Minibinder designs against a methyltransferase type 11 from Ectothiorhodospira

The starting design is a helical minibinder of 86 residues that lays its first and third helices against a largely helical face of the target, an Ectothiorhodospira methyltransferase type 11. All structures and outcomes here are computed, and none has been checked by experiment.

Target sequence: MPRVDNEAFYRRAMANHGATPQGLHWRSAYTQTARFVALARCLPHDLTGKTLVDAGCGFGDLYTFLCKHRGPPAGYIGLEVCEPMIQTARERTGCQIWLRDVLHDPLPEADFYLCSGAMNNLTRDETGCFIQHCYGAARQAFVFNLLKGQPGPSRFNYYLPEEIRAQGEALGARVEILEDYLDNDFTAAFHKIY

Starting binder sequence: QDRSFRNKKEFIREMLEVLMDMLKELLEYFKEEGNTKQIKKVSKLLKKVKKALKRVNKAKDKESLQKLKASVKELEEEFMEILEKQ

Computed backbone of the complex, before any changes:
């Protein structure tokens, strides 16, 4: 599925919801934080001694959230392909942020791999590969959010929780699903079984 | 009850805390602008969220949590309505 212009997406959202730019900002902040809460529910309550990789970390907001609500992990690496986001994430988090394409580059090992939002505009085949790569590099689990719903003409790809569960089980994972915290979002954790 | 109950209770509580924090920020935004109509709407919703938070802290069974989950959805819808252009 081809990618689309982000500006066109925001224009359609404003038209469809009647939202002002300020209202859209507050809505986006709420939905991002809700996704982080759900993602954190799949992690240990205490991250002491754990290493994390944040695949597609953007500006590093997930790291900031986890430090505030779960305490700082023993190690964190953000992966990103957008240079301005890498720069900002380094400044905000003080952590290593690597220029890495999850689809094509070697990945570091970590206890947990995390992803919130970075797969939303990938093709379905790319999303499958992204998940496989992150799960393979995670020693304990890969935890991620996806858009929930039927596939359609949207520039974002939507998934049904059952198809993601099937993918995780085919990889040999114990799959945990959290949903119903937002209308069009769900969280999956693919736990390693040793 | 058990670990599943506590985990669901904590999830609901965390979602209410997120909503409460955002409503506090939104309230300060409208106070800075002098928008008394929206100040009243946000203040009323913030009181409802604080009341729901007290209820979740006291919840002891799955039926109570199910009702609170529905309440969270209603509170979120009110929040989104405040954010919509009028």
């Amino acid at each position: 599925m081809p990618r689309v212009d982000n500006e066109a997406f925001y224009r359609r959202a404003m038209a469809n919801h009647g939202a002002t730019p300020q209202g859209l900002h507050w809505r986006s902040a709420y939905t991002q934080t809700a996704r982080f809460v759900a993602l954190a529910r799949c992690l240990p309550h205490d991250l002491t001694g754990k290493t994390l990789v944040d695949a597609g970390c953007g500006f590093g907001d997930l790291y900031t959230f986890l430090c505030k609500h779960r305490g700082p992990p023993a190690g964190y690496i953000g992966l990103e392909v957008c240079e301005p986001m890498i720069q900002t994430a380094r400044e905000r988090t003080g952590c290593q942020i690597w220029l890495r394409d999850v689809l094509h580059d070697p990945l570091p090992e970590a206890d947990f791999y995390l992803c919130s939002g970075a797969m939303n505009n990938l093709t379905r085949d790319e999303t499958g590969c992204f998940i496989q790569h992150c799960y393979g590099a995670a020693r304990q689990a890969f935890v991620f959010n996806l858009l929930k719903g039927q596939p359609g003409p949207s520039r974002f790809n939507y998934y049904l929780p059952e198809e993601i569960r099937a993918q995780g089980e085919a990889l040999g994972a114990r799959v945990e699903i959290l949903e119903d915290y937002l209308d069009n979002d769900f969280t999956a954790a693919f736990h390693k079984i040793y | 009850q058990d670990r599943s109950f506590r985990n669901k209770k904590e999830f609901i509580r965390e979602m209410l805390e997120v909503l409460m924090d955002m409503l506090k920020e939104l309230l300060e935004y409208f106070k800075e602008e002098g928008n008394t109509k929206q100040i009243k709407k946000v203040s009323k919703l913030l009181k409802k969220v604080k009341k729901a938070l007290k209820r979740v802290n006291k919840a002891k069974d799955k039926e109570s949590l199910q009702k609170l989950k529905a309440s969270v959805k209603e509170l979120e819808e009110e929040f989104m309505e405040i954010l919509e252009k009028q």

Binder helix 1 runs from target Arg41 past Val37 and Tyr30 to Trp26 and Gln22. Binder helix 3 meets target Trp26, Arg27, Tyr30 and Asp180. Each design is built on and compared with the reference, the best design so far, which is initially the starting one. Edits always name binder residues.

p.Phe11Ala yields a binder predicted to grip the target far less firmly than the reference. Phe11, in binder helix 1, nestles among target Val37, Ala38, Arg41 and Tyr181, whereas alanine reaches only Arg41. Removing the ring probably leaves this largely nonpolar site unfilled.

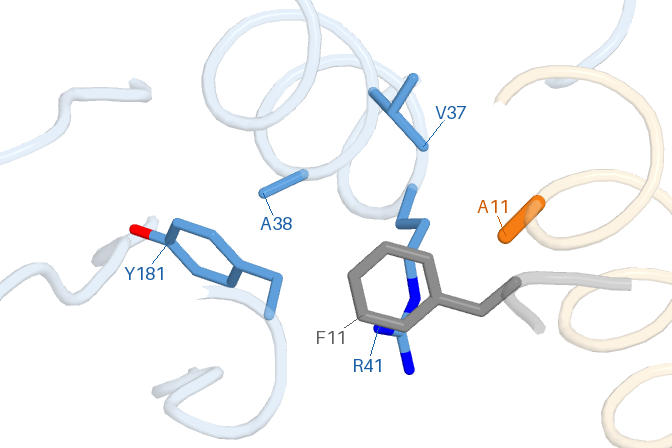
The p.Phe11Ala site with target Val37, Ala38, Arg41 and Tyr181, showing the old side chain in gray, the new one in orange and target residues in blue. In every panel, a dashed line is a polar contact in that particular model; the text counts only contacts that most of the models share.

p.Phe11Trp/p.Tyr29Phe/p.Leu83Phe looks like a large step backward in predicted binding. Binder Trp11 and Phe29 keep their predecessors' partners, and Phe83 in helix 3 adds target Gly23. The contacts do not explain the loss.

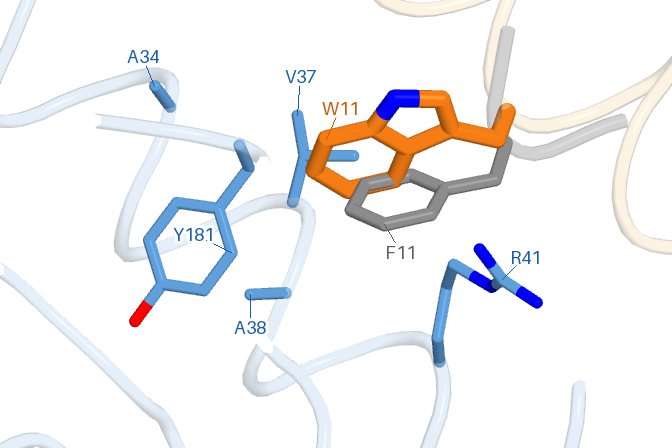
p.Phe11Trp with target Ala34, Val37, Ala38, Arg41 and Tyr181.

In the p.Glu14Asn/p.Glu25Gln variant, the modelled hold on the target is weaker. Binder Gln25 still rests on target Trp26, but the shorter, neutral Asn14 gives up the salt bridges to target Arg41 and Arg70. That lost charge pairing is the likelier cause.

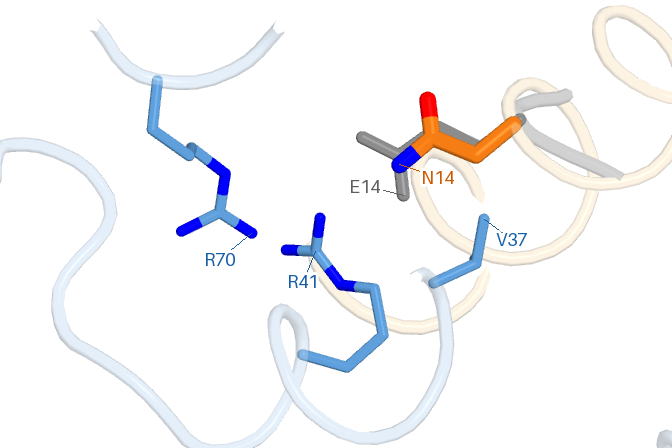
p.Glu14Asn with target Val37, Arg41 and Arg70.

Against the reference, p.Phe11Asn/p.Glu84Asp is predicted to bind worse. The small, polar Asn11 retains only target Arg41. Asp84, late in binder helix 3, gains a salt bridge to target Arg27, which apparently cannot make up for the missing ring.

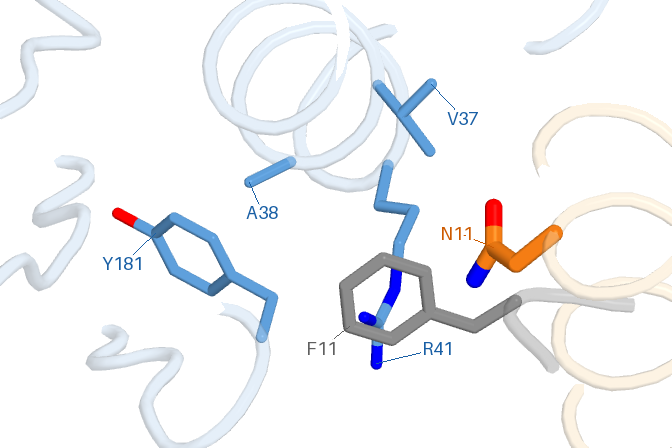
p.Phe11Asn with target Val37, Ala38, Arg41 and Tyr181.

p.Asn7Leu/p.Glu14Leu/p.Val18Phe gives a binder with a much looser predicted grip. No reliable placement emerges, so its new contacts are unknown. The leucines cannot make the polar bonds that binder Asn7 and Glu14 offer target Arg41, and Phe18 may crowd target Tyr30 and Thr33.

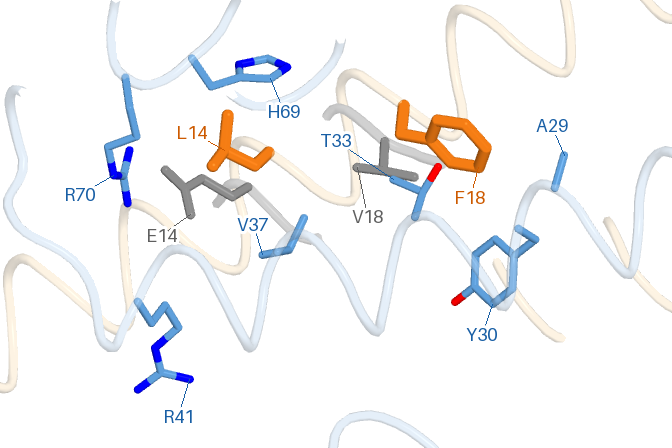
p.Glu14Leu and p.Val18Phe with target residues including Tyr30, Thr33, Val37, Arg41 and Arg70.

p.Glu76Arg looks like a large improvement in predicted binding. Glu76, in binder helix 3, lies against target Tyr30 and hydrogen-bonds to it. Arginine trades that bond for a reach into the neighbouring target loop, where it touches Leu182, hydrogen-bonds to the Tyr181 backbone and forms a salt bridge with Asp183. A long, positive side chain seems well matched to this acidic loop. This design becomes the reference.

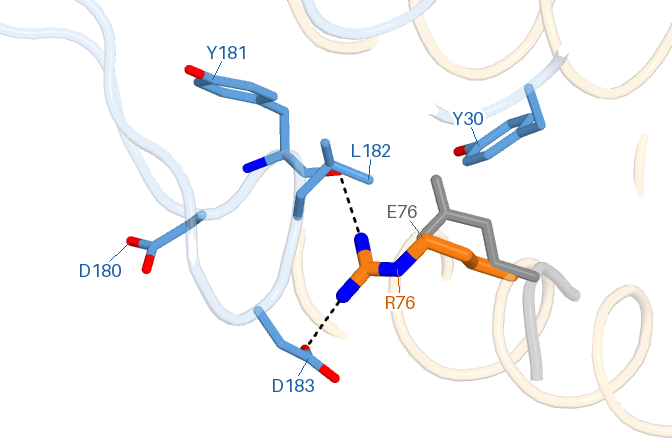
p.Glu76Arg with target Tyr30, Asp180, Tyr181, Leu182 and Asp183.

With p.Glu14Asp/p.Leu19Val/p.Arg76Ala, the binder's computed hold is far weaker. Every edit shortens a side chain. Asp14 loses the bridges to target Arg41 and Arg70 despite keeping its charge, Val19 only grazes target Tyr30, and Ala76 lets go of the loop. Any of these could contribute.

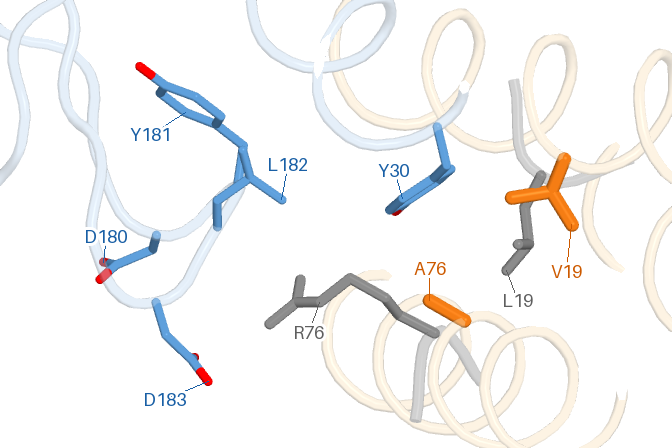
p.Arg76Ala and p.Leu19Val with target Tyr30 and Asp180 through Asp183.

The predicted binding of p.Glu10Lys/p.Phe11Tyr is judged far worse than that of the reference. Binder Lys10 puts a positive charge beside target Arg41 in place of a salt bridge. Tyr11 hydrogen-bonds to the target Glu179 backbone but loses Ala38 and Leu178, both of which Phe11 touches in this reference. The hydroxyl may pull the ring out of its seat.

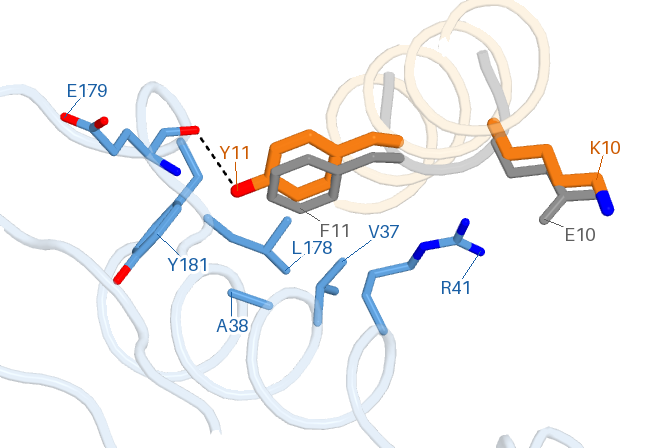
p.Phe11Tyr and p.Glu10Lys with target Val37, Ala38, Arg41, Leu178, Glu179 and Tyr181.

p.Glu10Asp/p.Glu25Asp/p.Arg76Met produces a binder expected to grip much less firmly. It also sits differently: Asp10 hardly reaches target Arg41, Asp25 leaves target Trp26 to pair with target Lys68, and Met76 lies on target Tyr30 and Thr33. Methionine has length but no charge, so losing the loop anchor may help explain the shift.

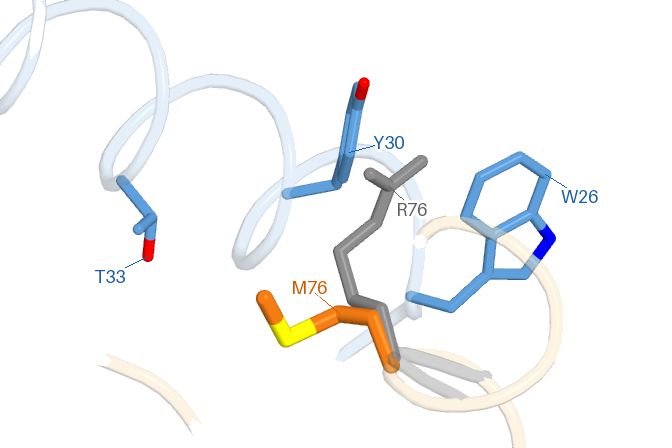
p.Arg76Met with target Trp26, Tyr30 and Thr33, the old binder laid onto the new pose.

p.Phe11Met/p.Tyr29Asn/p.Glu33Ala comes out as a major step backward in the predictions. Flexible Met11 misses target Val37 and Ala38, while Asn29 loses the packing and hydrogen bond that binder Tyr29 makes with target Gln22. Binder position 33 has no lasting contact either way, so the two lost rings are the likelier causes.

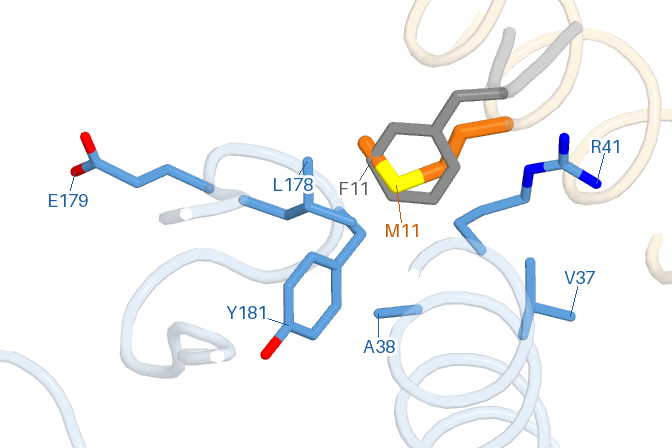
p.Phe11Met with target Val37, Ala38, Arg41, Leu178, Glu179 and Tyr181.

In the p.Phe11Met/p.Val18Tyr variant, the predicted hold is much weaker. Here Met11 misses target Val37 and Leu178. Binder Tyr18 keeps valine's partners, target Tyr30 and Thr33, and adds a hydrogen bond to Thr33. Incomplete filling by Met11 may outweigh that gain, though the bulk of Tyr18 could also cost something.

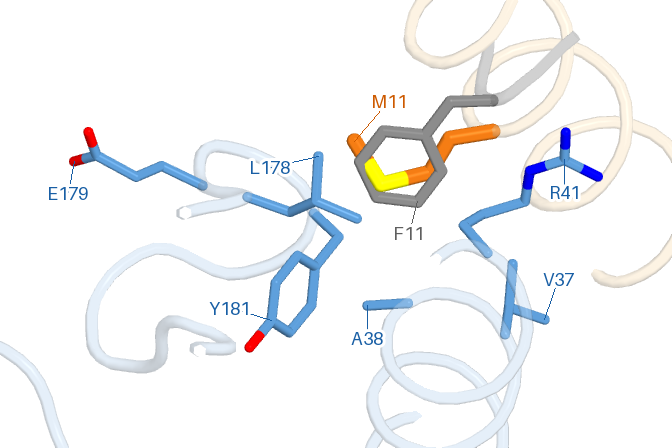
p.Phe11Met with target Val37, Ala38, Arg41, Leu178, Glu179 and Tyr181.

Set against the reference, p.Phe11Glu/p.Arg76Leu/p.Leu83Trp is predicted to bind far worse. The binder finds no dependable position on the target. A charge in the nonpolar site of Phe11 and the loss of Arg76's polar bonds are both plausible reasons, and the part played by Trp83 is unknown.

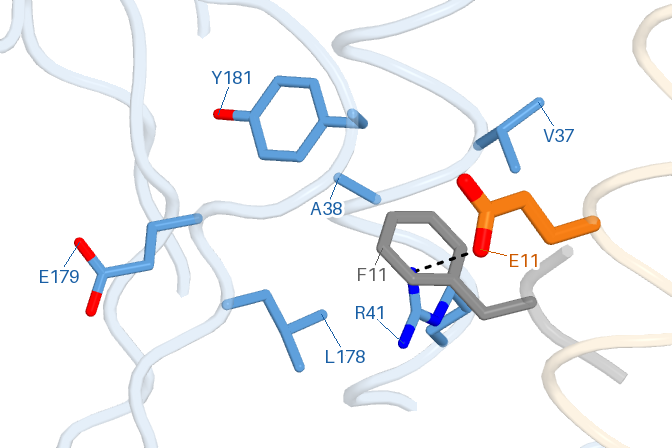
p.Phe11Glu with target Val37, Ala38, Arg41, Leu178, Glu179 and Tyr181.

p.Met80Phe/p.Leu83Val yields a binder predicted to grip more firmly. In helix 3, Phe80 takes over methionine's contacts with target Arg27 and Tyr30, while Val83 keeps target Trp26 and releases Arg27. Binder Lys73 also gains a salt bridge to target Asp183. A flat ring may suit the arginine and tyrosine, with valine making room, but neither edit is tested alone. Both join Arg76 in the new reference.

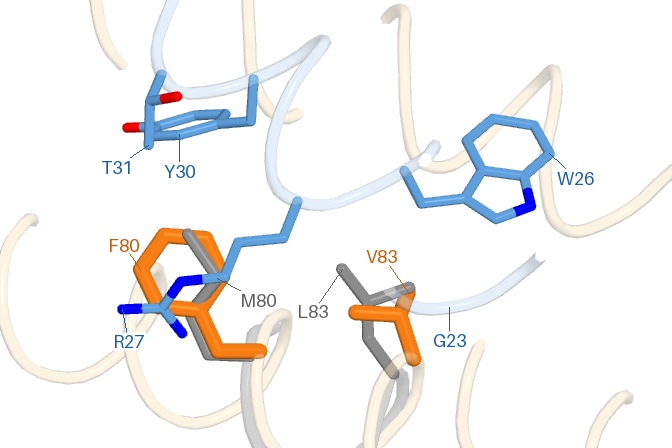
p.Leu83Val and p.Met80Phe with target Gly23, Trp26, Arg27, Tyr30 and Thr31.

p.Glu25Asp/p.Lys69Ile/p.Phe80Glu looks like a large setback for predicted binding. Asp25 stays on target Trp26, but Ile69 loses the salt bridge to target Asp180, and Glu80 makes no lasting contact even with target Arg27 nearby. Binder Arg76 also loses its backbone hydrogen bond, suggesting that helix 3 is less well secured.

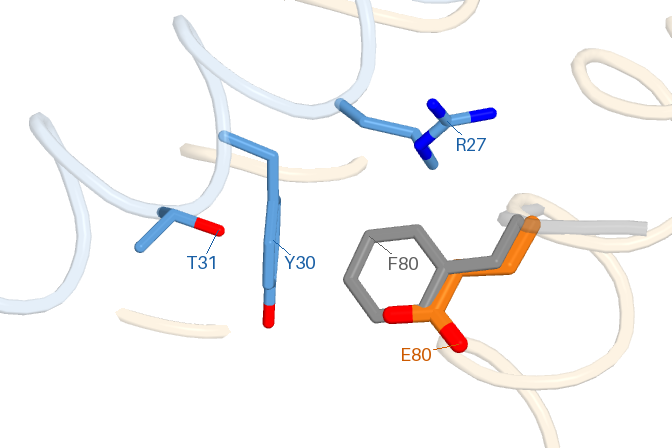
p.Phe80Glu with target Arg27, Tyr30 and Thr31.

With p.Phe11Tyr/p.Glu77Arg, the modelled hold is far weaker. Tyr11 again exchanges target Ala38 and Leu178 for a bond to the Glu179 backbone. Binder Arg77 removes a negative charge near target Asp183 but finds no steady partner, and binder Lys73 loses its bridge to that aspartate. A second loss with Tyr11 casts suspicion on the hydroxyl without isolating it.

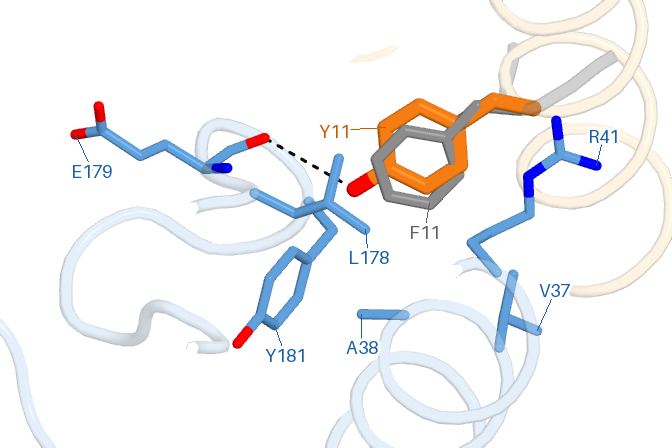
p.Phe11Tyr with target Val37, Ala38, Arg41, Leu178, Glu179 and Tyr181.

The predicted binding of p.Met15Leu/p.Met22Phe/p.Gln86Met is judged better than that of the reference. In binder helix 1, Leu15 keeps target Tyr181 but drops Ala34 and Val37, while Phe22 adds target Thr33 to Trp26, Ala29 and Tyr30. At the binder's tail, Met86 settles on target Gln22 and Trp26, where glutamine has no steady partner. Fuller packing around Trp26 may explain the gain, although the edits are not separated. All three are carried forward.

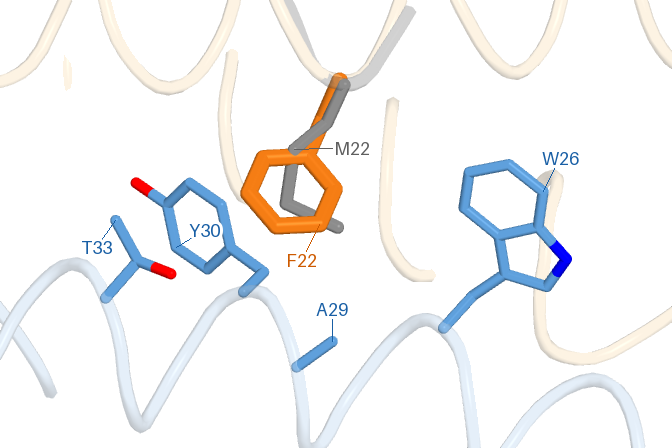
p.Met22Phe with target Trp26, Ala29, Tyr30 and Thr33.

p.Glu10Gly gives a binder expected to grip about as firmly as the reference. By now binder Glu10 leans on target Arg41 without a salt bridge. Glycine nearly abandons that contact, while the backbone of binder Asn7 gains a hydrogen bond to Arg41. The glutamate seems dispensable here, but the reference stays as it is.

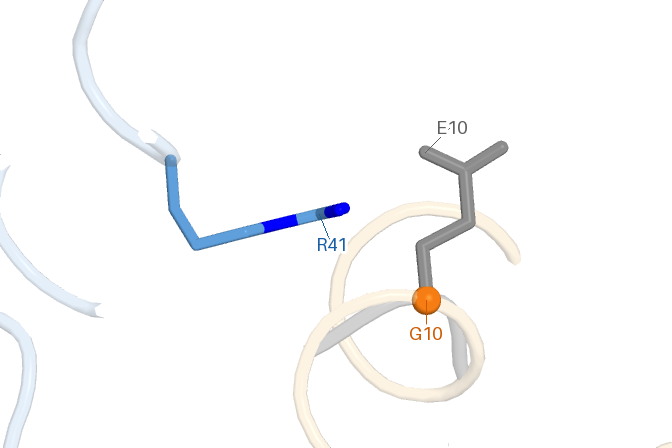
p.Glu10Gly with target Arg41.

The best design overall carries p.Met15Leu/p.Met22Phe/p.Glu76Arg/p.Met80Phe/p.Leu83Val/p.Gln86Met. It is predicted to bind far better than the start, with a confidently modelled interface.

Final binder sequence: QDRSFRNKKEFIRELLEVLMDFLKELLEYFKEEGNTKQIKKVSKLLKKVKKALKRVNKAKDKESLQKLKASVKELREEFFEIVEKM

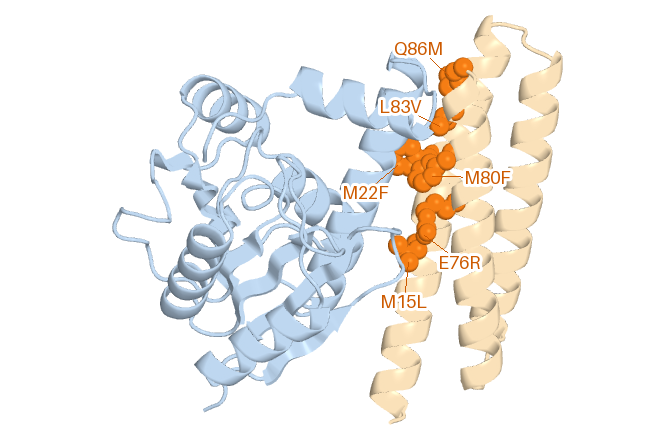
The final complex, with the target in pale blue, the binder in pale orange and side chains that differ from the start as orange spheres.

For this target, the predictions favor phenylalanine at binder position 11, filling the site formed by target Val37, Ala38, Arg41, Leu178 and Tyr181. They also favor arginine at binder position 76, reaching the target's Tyr181 backbone and Asp183. These two have the clearest support, since each is probed by a lone edit.

Edits made in combination point to a nonpolar, partly aromatic cover over target Trp26 and Tyr30, supplied by binder Phe22, Phe80, Val83 and Met86. They also support keeping binder Glu14 by target Arg41, Tyr29 by target Gln22 and Lys69 by target Asp180, while binder position 10 tolerates glycine. The predictions argue against replacing binder Phe11, even with another aromatic residue, and against shortening Glu14, removing the charge of Arg76, or putting an acid at position 80 or a large ring at 18 or 83, though most of these changes are never tested alone.